# Sequence changes in a minibinder against a HicB family antitoxin

The target was a type II toxin-antitoxin system HicB family antitoxin from Verrucomicrobiota.

Target sequence: MKTIHAVFQNDGEWFIARCLDLPVTTQGKTLAAAKKNLQEAVELYLETWGKSKKFRPAREVYLTSMEVSG

Starting binder sequence: MSPVVLFEKAIFKKSKELGYEPKHPLYSRDMGALEGVPREEAAKKFKEVFDEGVEEIEDEEERKFFEENKEDFLKAFLKYWDEANQ

A model of the two together, with the target as the first chain:
Amino acid sequence: MKTIHAVFQNDGEWFIARCLDLPVTTQGKTLAAAKKNLQEAVELYLETWGKSKKFRPAREVYLTSMEVSG
Amino acid sequence: MSPVVLFEKAIFKKSKELGYEPKHPLYSRDMGALEGVPREEAAKKFKEVFDEGVEEIEDEEERKFFEENKEDFLKAFLKYWDEANQ
Repeated sequence: MKTIHAVFQNDGEWFIARCLDLPVTTQGKTLAAAKKNLQEAVELYLETWGKSKKFRPAREVYLTSMEVSG
Repeated sequence: MSPVVLFEKAIFKKSKELGYEPKHPLYSRDMGALEGVPREEAAKKFKEVFDEGVEEIEDEEERKFFEENKEDFLKAFLKYWDEANQ
């Protein structure tokens, strides 16, 4: 069993699930669907590529918001 | 299996077969709207999503890899689509 980290964003129509540790992104109409799709896609990625590179997930992940000029 | 996951399956498995590990995700948001649609519509959407994702890749080598093998990726997606809808 491996642990991965993900960020979920709601754009008003879809929940977008982005894996922080692997190049995998999915979506769903609900948070639960987006999470399920991401888990399945990450499992496929690891099945396909799991031995070809070092997998080093972050130990801790911090998420914050900040204001910027633009 | 969701069309979103079928899209990813086609990308990962065909890339492995062709000997190239993707470094960037291809964004498959619009694939989620395809549940229950005809095969022709799924193929059209695949091509649109594929092209959109490839345009966002800054890595020339990776972009060229996907562009050159687009038909192989489409065939893989349709194979998995057919298997999922039997």

All structures and outcomes here were computed predictions, not measurements, and real binding may differ.

Mutant 1. The starting binder, our first reference, received R29->K and P38->S. In helix 2, R29 formed a salt bridge with target D11 and touched target W14 and Q27, while loop residue P38 had no lasting contact. For this binder, the pair was predicted to help binding, and it became the reference. K29 only grazed the target, S38 stayed clear, and binder M31 now met target Q27. These contacts did not explain the gain, and neither change could be credited alone.

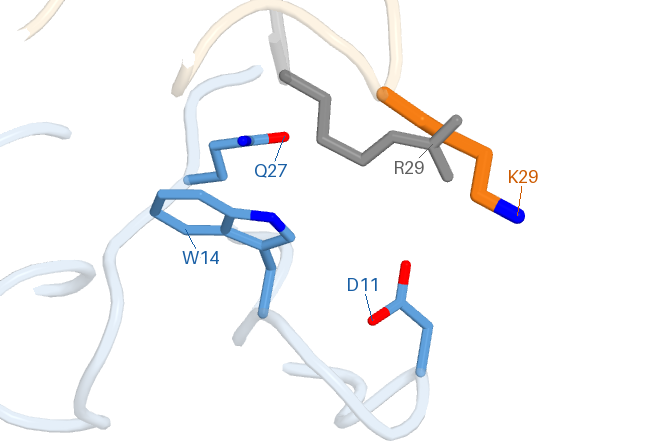
R29->K, with the old side chain in gray, the new in orange, and target D11, W14 and Q27 in blue. The close-ups each come from a single predicted structure, whose polar contacts are dashed; the text follows the consensus of the predictions, so the two can differ.

Mutant 2. P25->G changed a loop proline that lay against target P23, V24 and T25. Per the model, this probably lowered affinity for the target. Glycine kept only a faint touch on target P23. Losing the side chain likely cost packing, and may also have loosened the loop.

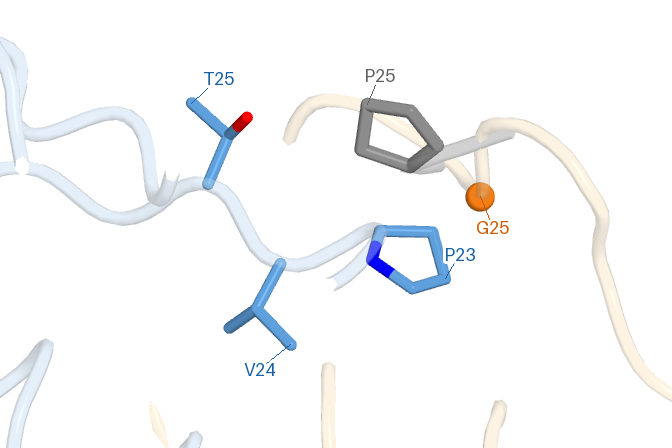
P25->G beside target P23, V24 and T25.

Mutant 3. K29->I replaced the lysine that brushed target D11 and Q27. Applied to the reference, it was predicted to disfavor binding. Isoleucine reached target W14 and I16 and made a backbone hydrogen bond to target Q27, while binder M31 lost its contact. Perhaps a flexible, positive side chain suited the neighborhood of acidic D11 better than a branched hydrophobic one.

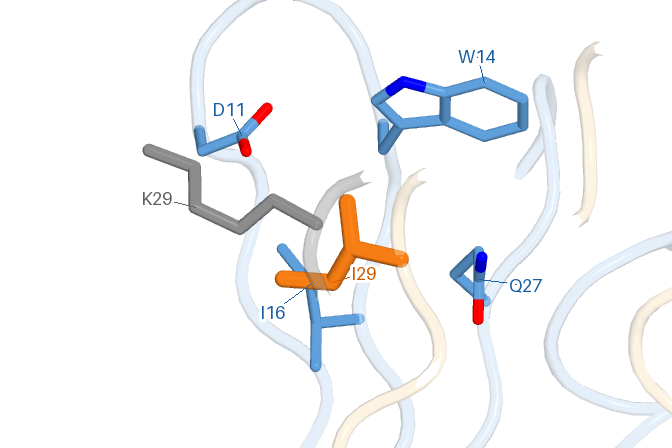
K29->I with target D11, W14, I16 and Q27.

Mutant 4. Over in helix 1, K13->Y replaced a lysine that made a salt bridge with target E47 and a hydrogen bond to target T48. For this binder, the change was predicted to hinder binding severely. The mutant could not be placed reliably on the target, so its contacts were unknown. Tyrosine carries no positive charge, and losing the pairing with E47 was a plausible cause.

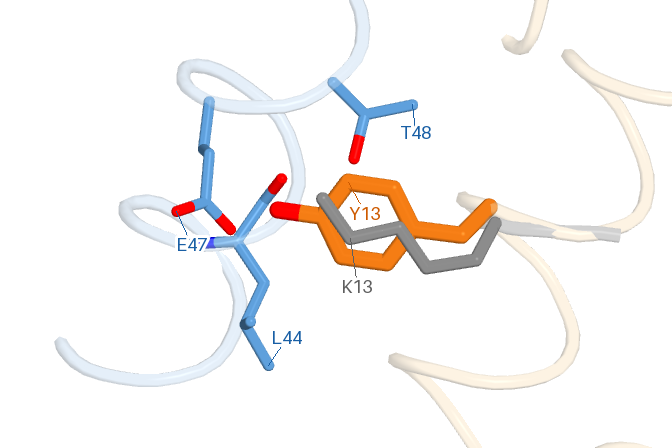
K13->Y, laid onto the reference pose, with target L44, E47 and T48.

Mutant 5. E8->Q altered a helix 1 glutamate resting on target T26 and A41. The model suggested that this boosted affinity, and the mutant became the reference. Glutamine stayed against A41 and hydrogen-bonded to the backbone of target T25. Its neutral amide can donate a hydrogen bond, and likely sat more comfortably than a carboxylate on this uncharged patch.

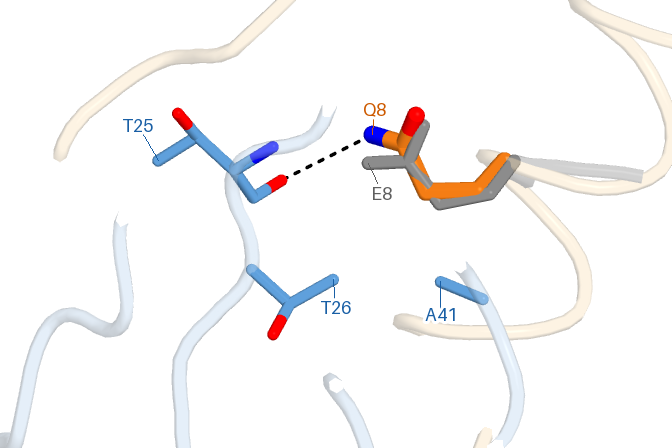
E8->Q near target T25, T26 and A41.

Mutant 6. Two loop changes came together, E21->Y and Y27->L. E21 hydrogen-bonded to target Y45 and touched target W49. Y27 covered target I16, T25, T26 and Q27, hydrogen-bonding to the last. Applied to the reference, the pair disfavored predicted binding. Y21 kept the bond to Y45 and added packing, but L27 reached only T25. The shrunken strand contact was a likely cause, though the two effects could not be separated.

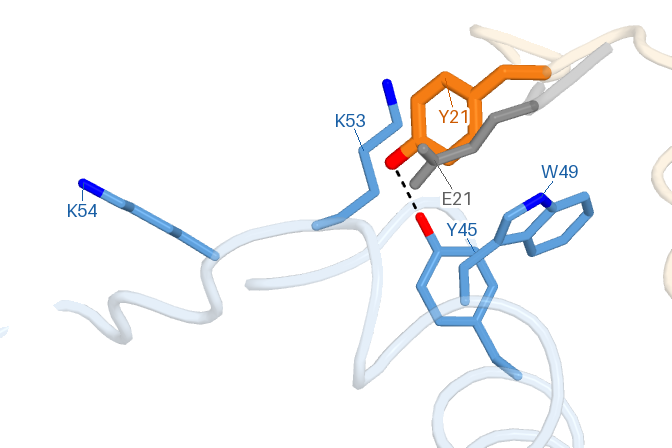
E21->Y among target Y45, W49, K53 and K54.

Mutant 7. E21->L came alone, replacing the same glutamate beside target Y45 and W49. For this binder, it was computed to be binding-neutral, so E21 stayed. Leucine lost the hydrogen bond but still leaned on W49, and binder F12 and K13 gained contact with target T48. Apparently that bond was dispensable, or the new packing made up for it.

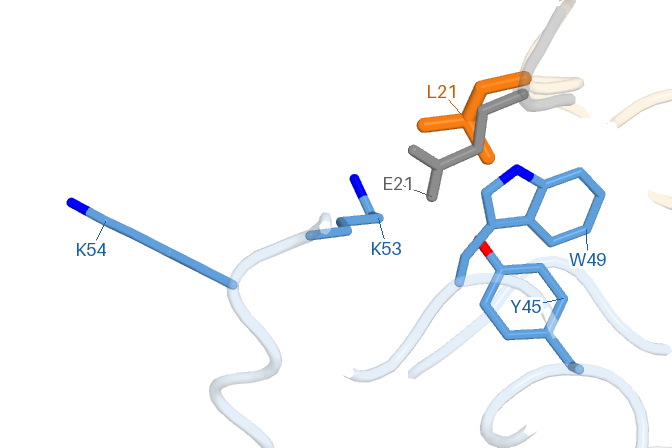
E21->L among target Y45, W49, K53 and K54.

Mutant 8. K9->W changed a helix 1 lysine that lay on target L44. Per the model, affinity probably fell. Tryptophan still touched L44, but binder K13 lost both its salt bridge to target E47 and its hydrogen bond to target T48. The bulky ring may have disturbed that lysine, one helical turn away.

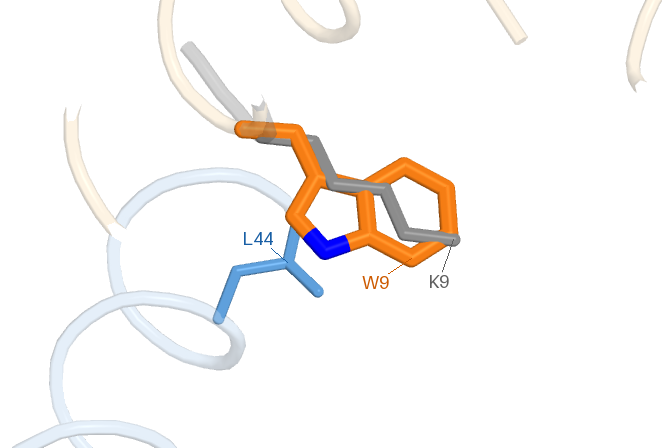
K9->W next to target L44.

Mutant 9. V5->I enlarged a helix 1 valine that sat against N37 and E40 of the target helix. Made in the reference, it was predicted to disfavor binding. Isoleucine also reached target A41, but binder Q8 and Y27 lost their hydrogen bonds to the target strand. One extra carbon may have been enough to shift a snug fit.

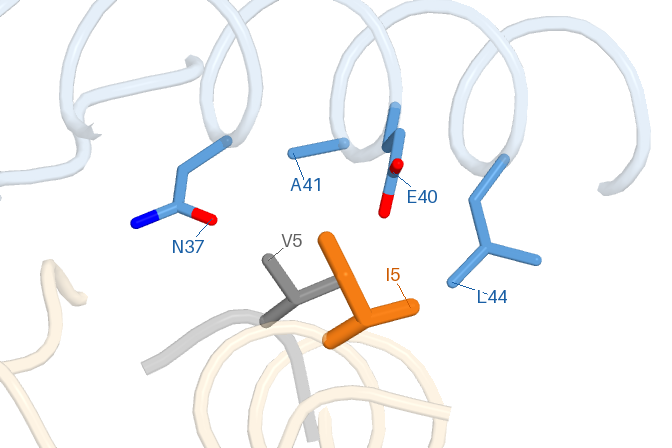
V5->I facing target N37, E40, A41 and L44.

Mutant 10. P25->E again replaced the loop proline on target P23, V24 and T25. For this binder, the change was binding-neutral in the prediction and was not kept. Glutamate still touched P23, hydrogen-bonded to T25 and formed a salt bridge with target R18, while binder Y27 left target I16. These polar contacts, unavailable to glycine's side chain position, plausibly offset the lost packing.

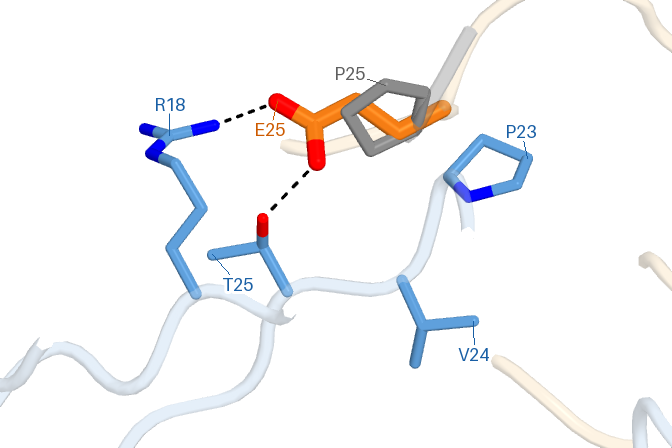
P25->E with target R18, P23, V24 and T25.

Mutant 11. Y27->T shortened the loop tyrosine that spanned target I16, T25, T26 and Q27. According to the model, this probably lowered affinity. Threonine made no persistent contact, although binder V4, S28 and K29 each gained an interaction. It was presumably too short to cover the strand surface as the ring had.

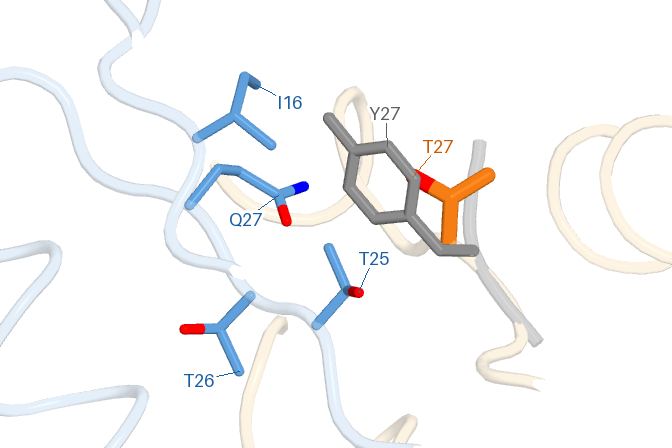
Y27->T with target I16, T25, T26 and Q27.

Mutant 12. V4->I enlarged a helix 1 valine that touched target T26. Applied to the reference, it was predicted to favor binding, and it was carried forward. Isoleucine extended to target Q27. Binder K29 gained a salt bridge to target D11 and a backbone hydrogen bond to Q27, and binder E21 bonded to target S52, though binder Q8 lost its hydrogen bond. Position 4, unlike position 5, seemed to have room for the extra carbon.

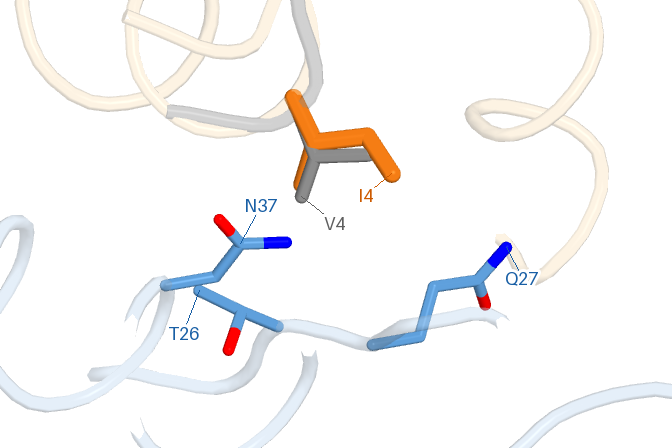
V4->I near target T26, Q27 and N37.

Mutant 13. M31->L replaced a helix 2 methionine resting on target Q27. For this binder, predicted binding was about unchanged, and M31 stayed. Leucine only skimmed Q27, and binder I4 lost its contact there too. This suggested that packing on Q27 was not decisive by itself.

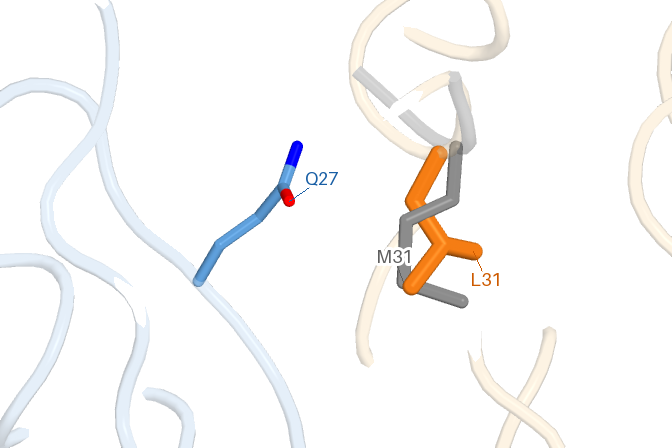
M31->L beside target Q27.

Mutant 14. Y27->Q replaced the tyrosine that lay across the target strands and hydrogen-bonded to target Q27. Per the model, affinity probably dropped sharply. The new glutamine kept a hydrogen bond to that residue but none of the packing. Together with the threonine result, this pointed to the broad aromatic ring as tyrosine's main contribution.

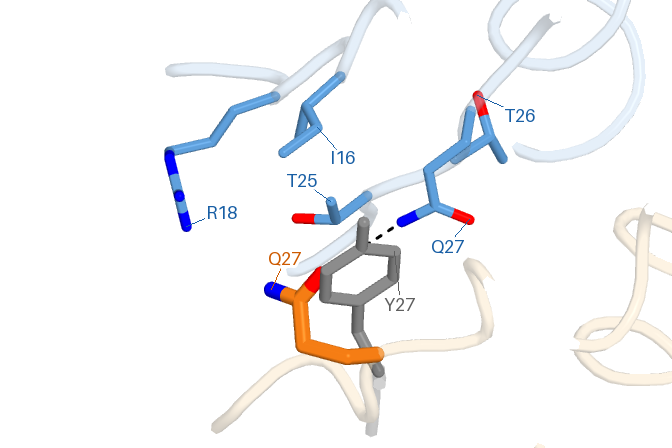
Binder Y27->Q with target I16, R18, T25, T26 and Q27.

Mutant 15. K23->P and D30->K came as a pair. Loop residue K23 lightly brushed target P23 and K54, while D30 in helix 2 had no stable contact. Applied to the reference, the pair was computed to be binding-neutral and was not kept. The new proline just grazed target P23, and K30 stayed off the target. Both positions were probably too peripheral to matter much.

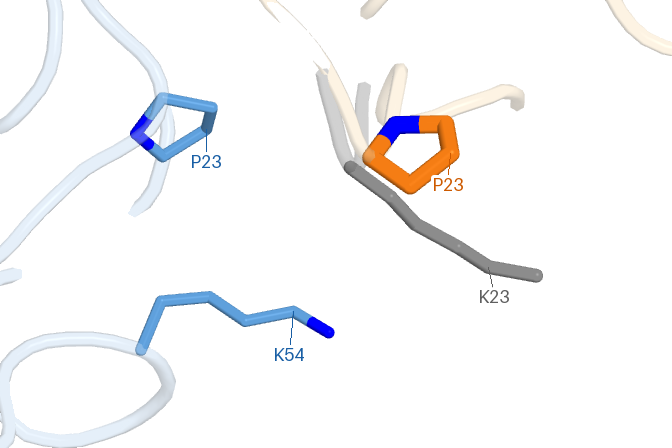
Binder K23->P near target P23 and K54.

Mutant 16. K23->P was then made alone, removing the lysine that skimmed target P23 and K54. For this binder, it too was predicted to be binding-neutral, and the reference stood. The proline again made only slight contact with target P23. Opposing effects were therefore unlikely to have cancelled in the previous pair.

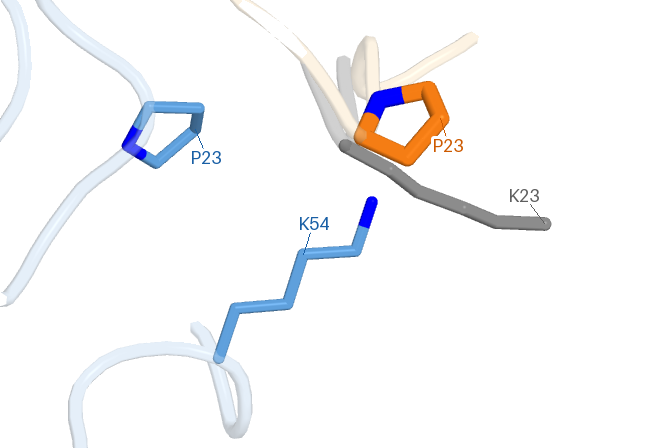
Binder K23->P alone, with target P23 and K54.

The best design was mutant 12, which carried V4->I, E8->Q, R29->K and P38->S. Its predicted binding was far better than that of the starting binder, and its interface was modelled with confidence.

Final binder sequence: MSPIVLFQKAIFKKSKELGYEPKHPLYSKDMGALEGVSREEAAKKFKEVFDEGVEEIEDEEERKFFEENKEDFLKAFLKYWDEANQ

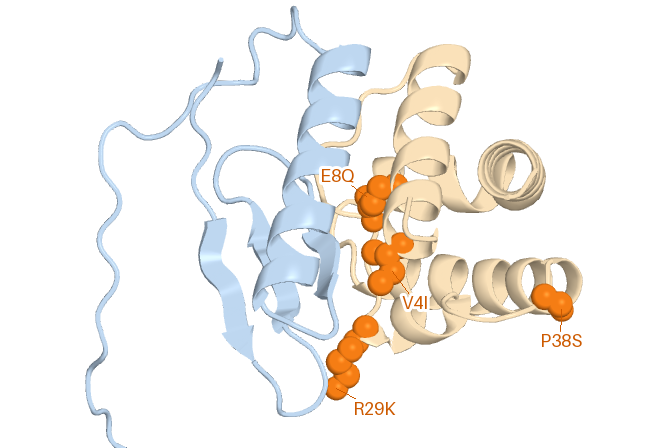
The final complex, with the target in pale blue, the binder in pale orange and the changed side chains as orange spheres.

So what did this target want from a binder? Along the target helix, the predictions favored lysine at binder position 13, paired with target E47 and T48, and valine over isoleucine at position 5. Binder F12, K16 and P22 also packed in this region but were never varied. Toward the target strands, the predictions favored an aromatic tyrosine at 27, isoleucine at 4, neutral glutamine at 8, and either proline or glutamate at 25. Lysine at 29, near target D11, was preferred to isoleucine, though its advantage over arginine was seen only alongside P38->S.

Leucine at binder position 21 or 31 and proline at 23 made little predicted difference. The predictions argued most strongly against tyrosine at 13 and against losing the ring at 27, and also against glycine at 25 and tryptophan at 9. Added bulk was best avoided wherever it cost neighboring residues their polar contacts without bringing enough in return.